# Minibinder design against a Haloferacaceae GNAT acetyltransferase

The target was an acetyltransferase (GNAT) domain-containing protein from Haloferacaceae.

Target sequence: MGTSHDADVRPATGGDLVAVMRLLDAAVLEADAAVVSDRIDEGAVLVADGDGRVVGALVLDADADTAHVDAVAVQTERRGRGIGSALVEAAAASVDGDLTAEFDERVRPFYESLGFDVSAADENSENSDRTRLRGRLRGSR

Starting binder: NKYQTPENRITKSEAANGQYAFYKFLKKEYGKTLTLEEEDKLAYAFGKYIRDNATKEQLKEILGSKELMKEQVEIQKKELGIKN

The two are predicted to dock like this:
Amino acid sequence: MGTSHDADVRPATGGDLVAVMRLLDAAVLEADAAVVSDRIDEGAVLVADGDGRVVGALVLDADADTAHVDAVAVQTERRGRGIGSALVEAAAASVDGDLTAEFDERVRPFYESLGFDVSAADENSENSDRTRLRGRLRGSR
Amino acid sequence: NKYQTPENRITKSEAANGQYAFYKFLKKEYGKTLTLEEEDKLAYAFGKYIRDNATKEQLKEILGSKELMKEQVEIQKKELGIKN
């Protein structure tokens, strides 16, 4: 059970492909349906199911030694209700080891509130470190 | 080639791309007459149909033609019993 009372987090199934793609497109995230379909088959996609509808999605990179969050998207009308947090928390619980993400400064507080250690994505870009950030959430034992 | 062979048949990944392209077409052209559930069902049926019946070249032709896409919508409506 996720932390949101409006939605439950579960692994995506093949029937969820269009709903996931719809969320990614609305979030203006470049995603390939073929890639997302493969990730669903590998168990690397989580969805938030609210009232029988997919209202949020998280896509992991299943090929990495450390699991990486490729995308998190939540239906616009449902933002601010902890759905994104529930998705990330479920992803962290589903993997052995650390979870990483890359993002801009505007979402830094979100990842810090979840316990991610945040650093510059490129150490040689210190002329301005507002472009890209990297977060790492250490696996809990 | 009119017949599927191992070399020209649509892969699962290509079917996923076709399914989503078809969904976007449905949303754009039929969004005022179809429910979201009907759009999802039609797109899924299209994905299965092309995987079972189409070659890569045929899929390319369908996705590149508004008229062929509309024909596919009517085919899948019939298969699903959708009357709109």
């Amino acid at each position: 059970m996720g932390t949101s009372h409006d939605a439950d987090v579960r692994p995506a199934t093949g029937g969820d492909l269009v709903a996931v793609m719809r969320l990614l497109d609305a979030a203006v995230l470049e995603a390939d349906a073929a890639v997302v379909s493969d990730r669903i088959d590998e168990g690397a996609v989580l969805v938030a199911d609210g009232d029988g509808r997919v209202v949020g999605a998280l896509v992991l990179d299943a090929d990495a030694d450390t699991a990486h969050v490729d995308a998190v998207a939540v239906q616009t009308e449902r933002r601010g209700r902890g759905i994104g947090s529930a998705l990330v928390e479920a992803a962290a619980a589903s993997v052995d080891g650390d979870l990483t993400a890359e993002f801009d400064e505007r979402v830094r507080p979100f990842y810090e509130s979840l316990g991610f250690d945040v650093s510059a994505a490129d150490e040689n870009s210190e002329n301005s470190d507002r472009t890209r950030l990297r977060g790492r959430l250490r696996g809990s034992r | 080639n009119k017949y599927q062979t191992p070399e020209n048949r649509i892969t699962k990944s290509e079917a996923a791309n076709g399914q989503y392209a078809f969904y976007k077409f449905l949303k754009k052209e039929y969004g005022k007459t179809l429910t979201l559930e009907e759009e999802d069902k039609l797109a899924y049926a299209f994905g299965k149909y092309i995987r079972d019946n189409a070659t890569k070249e045929q899929l390319k032709e369908i996705l590149g033609s508004k008229e062929l896409m509309k024909e596919q919508v009517e085919i899948q409506k019939k298969e699903l019993g959708i009357k709109n």

All structures and binding effects here were computed, and none was measured experimentally.

## 1. Ala16Val + Asn17Ile

With Ala16Val + Asn17Ile, predicted binding was far worse than for the parent sequence (the best design so far, here the starting binder). In the binder's first helix, Ala16 had grazed target Leu17, Ala33, Ala34 and Ser37, while Asn17 hydrogen-bonded to the Ala34 backbone. Isoleucine's side chain cannot make that bond, but no reliable complex emerged to show which change mattered.

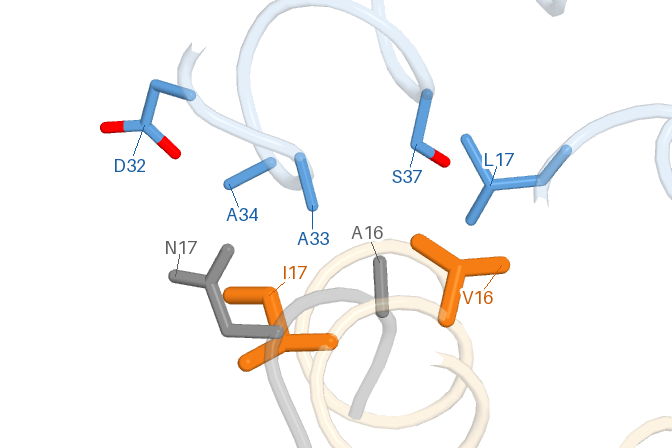
Ala16Val + Asn17Ile near target Leu17, Ala33, Ala34 and Ser37, with old side chains gray, new ones orange and target residues blue. The close-ups each come from a single predicted structure, whose polar contacts are dashed; some don't hold up in repeat predictions, and the text doesn't count them.

## 2. Leu36Glu + Asp40Asn

Leu36Glu + Asp40Asn was classed as reducing predicted affinity. In the binder's second helix, Glu36 replaced leucine's packing against target Arg22 with a salt bridge. Neutral Asn40 lost aspartate's bridge to that arginine and only brushed target Val18. Moving the charge along the helix was apparently not an even trade.

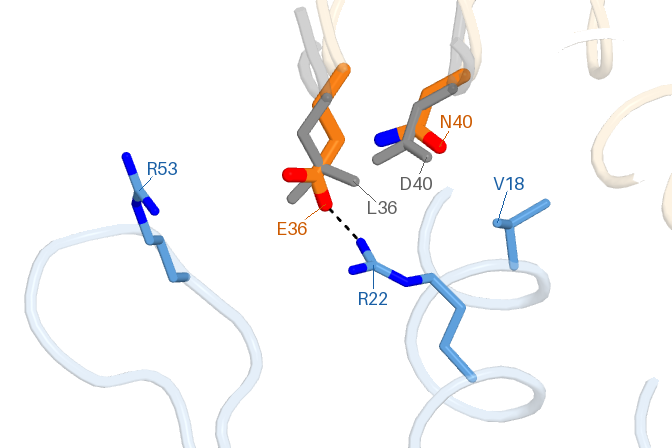
Leu36Glu + Asp40Asn beside target Val18, Arg22 and Arg53.

## 3. Ala16Val + Asp40Glu

Ala16Val + Asp40Glu was expected to bind less avidly. Val16 packed against target Leu17, Ala33 and Ser37, and Glu40 kept the Arg22 bridge while reaching Val18. However, binder Tyr23 lost its hydrogen bond to target Arg22, so the larger side chains may have disturbed the fit.

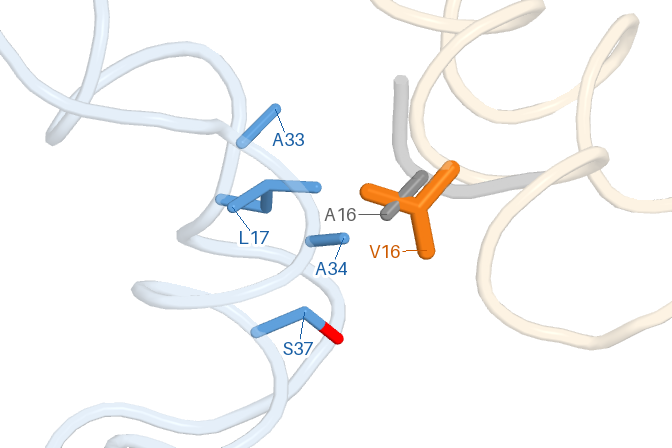
Ala16Val beside target Leu17, Ala33, Ala34 and Ser37.

## 4. Gln19Glu

As for Gln19Glu, the binder ended up with better predicted binding, and this became the parent sequence. Both side chains lay against target Val18 from the first helix, so the contacts did not explain the gain.

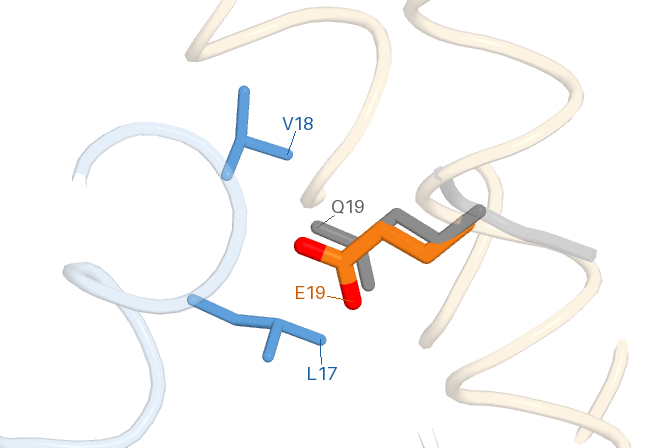
Gln19Glu beside target Leu17 and Val18.

## 5. Lys12Arg + Leu36Lys

Lys12Arg + Leu36Lys counted as affinity-reducing in the predictions. Arg12 kept lysine's salt bridge to target Asp41 but not its hydrogen bond to Ser37. Lys36 gave up leucine's packing on target Arg22, possibly because the like charges repelled.

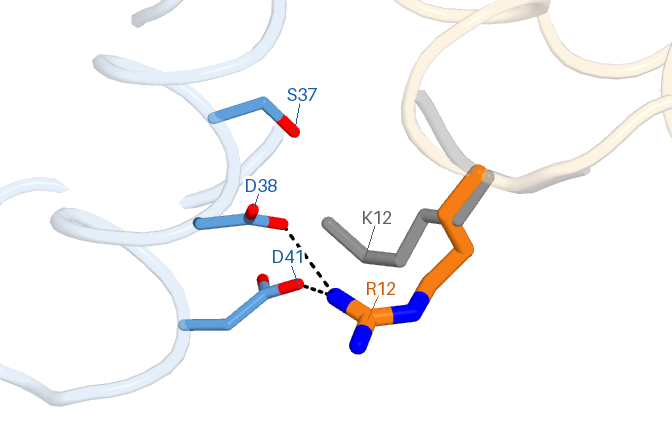
Lys12Arg beside target Ser37, Asp38 and Asp41.

## 6. Glu19Ser + Leu36Ala

With Glu19Ser + Leu36Ala, the modelled binder held the target far less avidly. Ser19 no longer reached target Val18, and Ala36 left Arg22, only skimming Arg53. Binder Tyr20 also lost Val18, although binder Ala16 settled against target Ala33. The shorter side chains probably left too much surface uncovered.

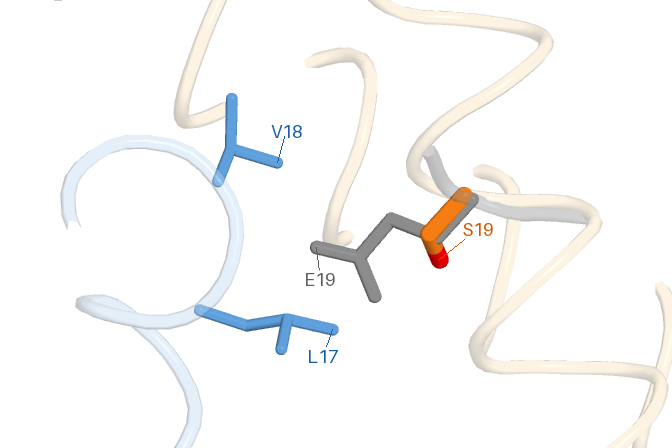
Glu19Ser near target Leu17 and Val18.

## 7. Asp40Ser

Asp40Ser on its own worsened predicted binding. Serine traded the salt bridge with target Arg22 for glancing contact with Val18 and Arg22. Binder Tyr20 and Leu36 also lost their packing on those two residues, respectively, suggesting that the bridge helped seat its neighbors.

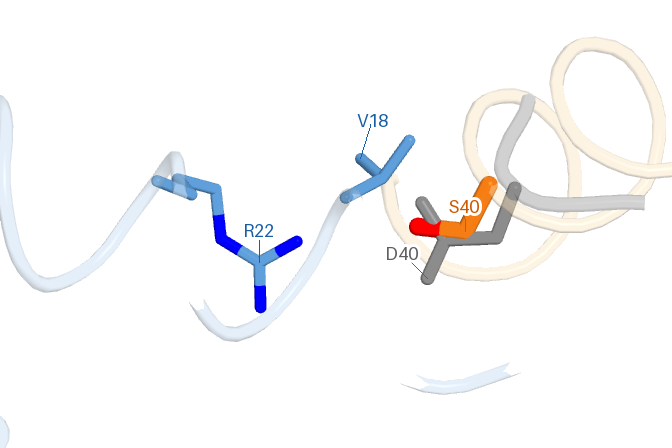
Asp40Ser beside target Val18 and Arg22.

## 8. Leu36Glu + Glu37Asp

Leu36Glu + Glu37Asp was classed as enhancing predicted affinity and became the parent sequence. Glu36 packed on target Arg22 as leucine had and added a salt bridge, this time with binder Asp40 still present. Binder position 37 made no lasting target contact before or after. The extra bridge was a plausible cause, though the changes were not separated.

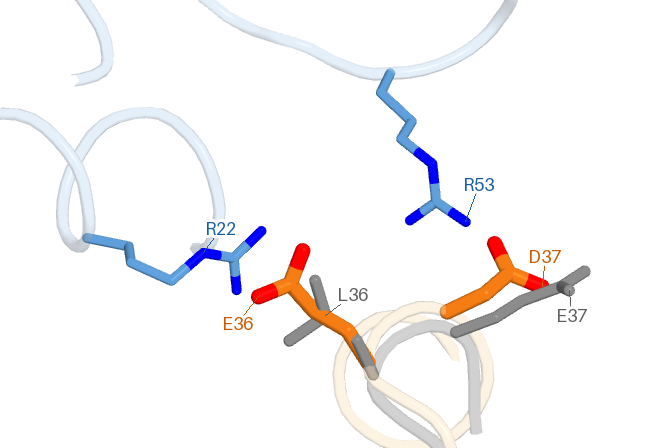
Leu36Glu + Glu37Asp near target Arg22 and Arg53.

## 9. Ser13Thr + Glu36Arg

Ser13Thr + Glu36Arg was expected to bind far less avidly. In the first helix, Thr13 packed on target Ala34, which serine had only brushed. Arg36 still lay against target Arg22, but replaced the salt bridge with a positive charge close to both Arg22 and Arg53, making repulsion a likely contributor.

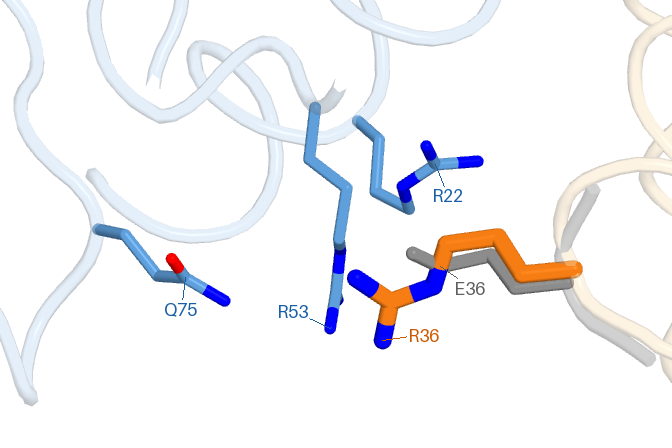
Glu36Arg near target Arg22, Arg53 and Gln75.

## 10. Glu19Ile + Tyr20Trp

As for Glu19Ile + Tyr20Trp, predicted binding improved, and both changes entered the parent sequence. Position 19 shifted from target Val18 to Leu17. Trp20 gave up tyrosine's Val18 contact and Asp25 hydrogen bond, but spread across target Met21, Arg22, Asp25 and Ala33.

Binder Ser13 gained packing on target Ala34 and a hydrogen bond to Asp38, binder Ala16 met target Ala33, and binder Tyr44 left target Gly14. Broader nonpolar coverage may have seated the first helix better.

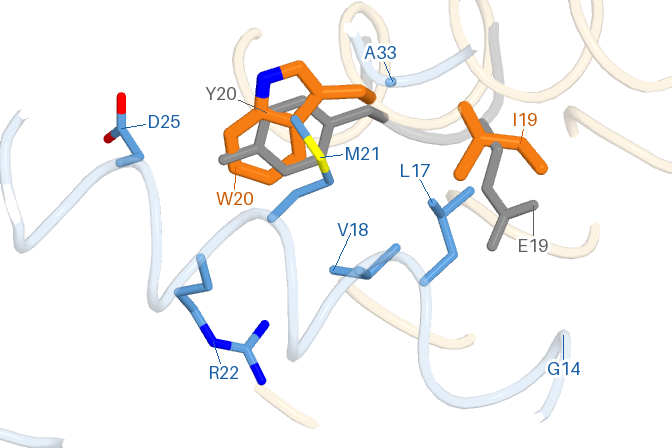
Glu19Ile + Tyr20Trp among target Leu17, Val18, Met21, Arg22, Asp25 and Ala33.

## 11. Ala16Ile + Asp40Tyr

Ala16Ile + Asp40Tyr was strongly affinity-reducing in the predictions. Ile16 extended alanine's contact with target Ala33 to Leu17, Ala34 and Ser37. Tyr40 swapped the Arg22 salt bridge for a hydrogen bond and packing on target Val18, Ala19 and Arg22, and binder Tyr44 gained a bond to the target's Gly14 backbone.

However, binder Ser13 lost both its contacts and Lys12 stopped packing on target Asp41. Bulk at position 16 may have pried that end of the helix away.

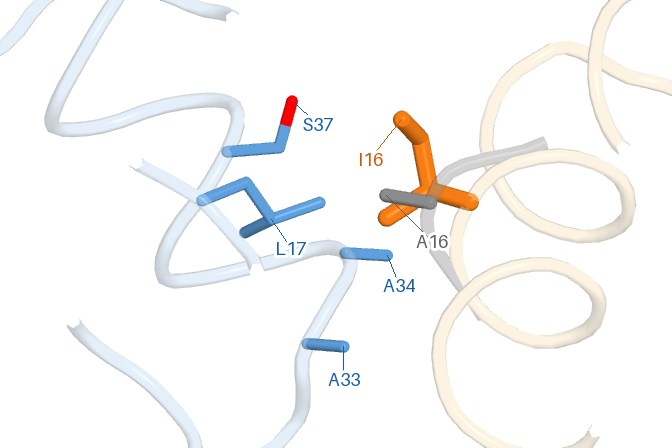
Ala16Ile beside target Leu17, Ala33, Ala34 and Ser37.

## 12. Ala16Leu + Glu36Gln

With Ala16Leu + Glu36Gln, the binder was predicted to bind far less avidly, and its position on the target was uncertain. In the parent sequence, Ala16 rested on target Ala33 and Glu36 bridged both Arg22 and Arg53. Crowding, the lost charge or both could have been responsible.

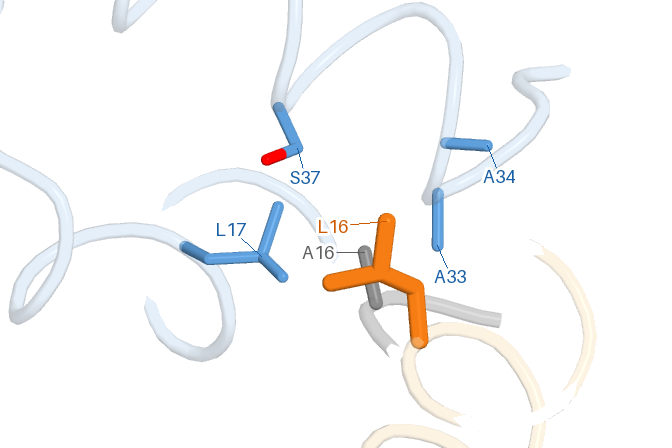
Ala16Leu near target Leu17, Ala33, Ala34 and Ser37.

## 13. Glu36Leu + Asp40Tyr

Glu36Leu + Asp40Tyr left predicted binding about as before, and the parent sequence was kept. Both positions lost their salt bridges, but Leu36 still packed on target Arg22, while Tyr40 covered target Val18, Ala19 and Arg22 and hydrogen-bonded to the arginine. These contacts seemed to offset the charges. Tyr40 was thus tolerable here, pointing toward Ile16 as the problem in design 11.

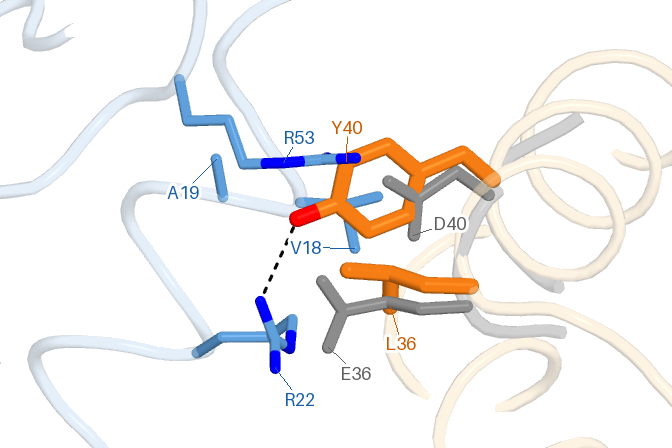
Glu36Leu + Asp40Tyr beside target Val18, Ala19, Arg22 and Arg53.

## 14. Ser13Met + Ala16Asn

Ser13Met + Ala16Asn was classed as greatly reducing predicted affinity. Met13 still touched target Ala34 but lost the Asp38 hydrogen bond. Asn16 shifted from target Ala33 to Leu17 and Ser37, hydrogen-bonding to the serine. Binder Lys12, Asn17 and Ile19 all lost packing, suggesting that this face of the helix had little spare room.

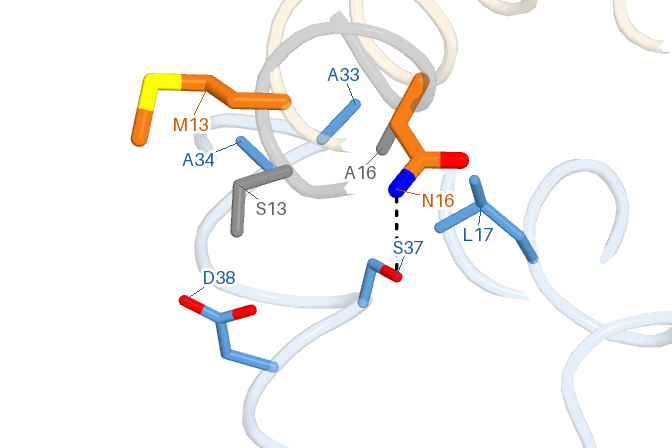
Ser13Met + Ala16Asn beside target Leu17, Ala33, Ala34, Ser37 and Asp38.

## 15. Ser13Val + Glu36Tyr

Ser13Val + Glu36Tyr was expected to bind far less avidly. Val13 kept contact with target Ala34 but had no hydroxyl for Asp38, and Tyr36 held neither of glutamate's arginine partners. Binder Asn17 lost its packing on target Ala34, while binder Tyr23 and Tyr44 lost hydrogen bonds to target Arg22 and the Gly15 backbone, respectively. Both helices appeared to loosen.

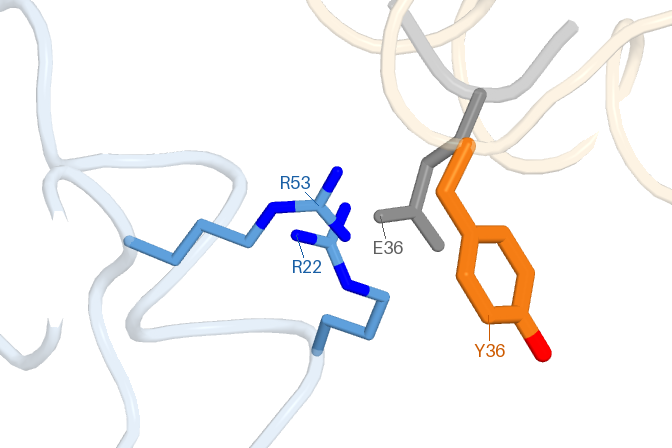
Glu36Tyr near target Arg22 and Arg53.

## 16. Lys12His + Trp20Thr

As for Lys12His + Trp20Thr, predicted binding ended up far worse, with no dependable model of the complex. Histidine, shorter and mostly neutral, was probably a poor substitute in the salt bridge to target Asp41, and threonine was too small to span tryptophan's patch around target Met21. Either loss could have mattered.

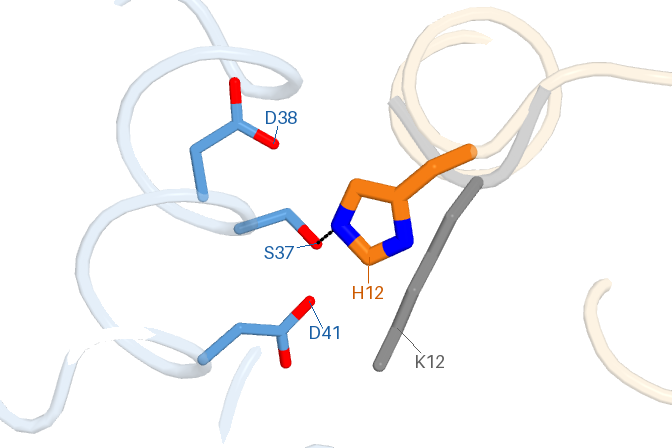
Lys12His near target Ser37, Asp38 and Asp41.

## 17. Glu36Leu + Asp40Trp

Glu36Leu + Asp40Trp was affinity-reducing in the predictions. Trp40 packed on target Val18 and Ala19, but neither it nor Leu36 held Arg22, and their predecessors' salt bridges were gone. Binder Asn17 gained a hydrogen bond to the target's Ala33 backbone. Only position 40 differed from design 13, suggesting that tyrosine's hold on Arg22 had mattered more than aromatic bulk.

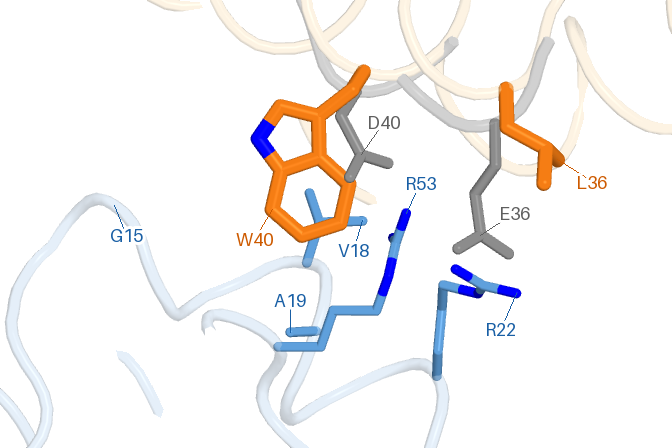
Glu36Leu + Asp40Trp near target Gly15, Val18, Ala19, Arg22 and Arg53.

## What the predictions favored

Design 10 was best overall, with a confidently modelled interface and far better predicted binding than the starting binder. It carried Gln19Ile (by way of glutamate), Tyr20Trp, Leu36Glu and Glu37Asp.

Final binder: NKYQTPENRITKSEAANGIWAFYKFLKKEYGKTLTEDEEDKLAYAFGKYIRDNATKEQLKEILGSKELMKEQVEIQKKELGIKN

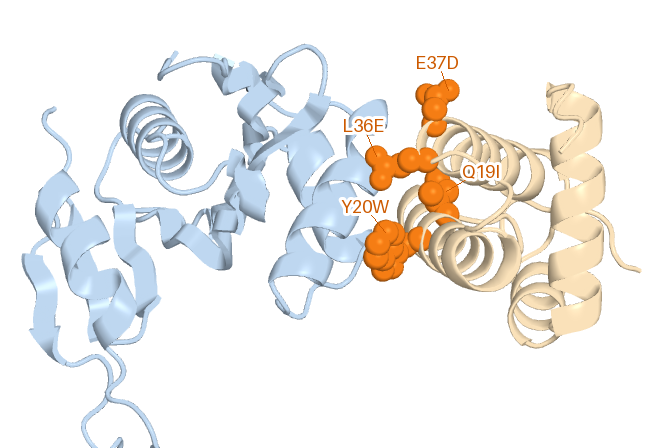
The whole final complex, with the target pale blue, the binder pale orange and side chains that differ from the start as orange spheres.

The predictions favored surrounding target Arg22 with binder Glu36, which also bridged Arg53, along with Asp40 and a hydrogen-bonding Tyr23. Leu36 with Tyr40 was a comparable alternative. Nonpolar coverage came from binder Ile19 on target Leu17 and Trp20 across Met21, Arg22, Asp25 and Ala33. Binder Tyr44, never varied, packed on target Gly15 and Val18 and hydrogen-bonded to the backbone there.

Earlier in the first helix, the favored arrangement was a positive Lys12 for target Asp41, a small hydroxyl-bearing Ser13 for Asp38, a compact Ala16 against Ala33 and a polar Asn17 for the Ala34 backbone.

Although most changes came in pairs, the predictions argued against enlarging binder positions 13 or 16, putting small residues at 19 or 20, placing a positive charge at 36, or replacing Asp40 with a side chain that let go of target Arg22.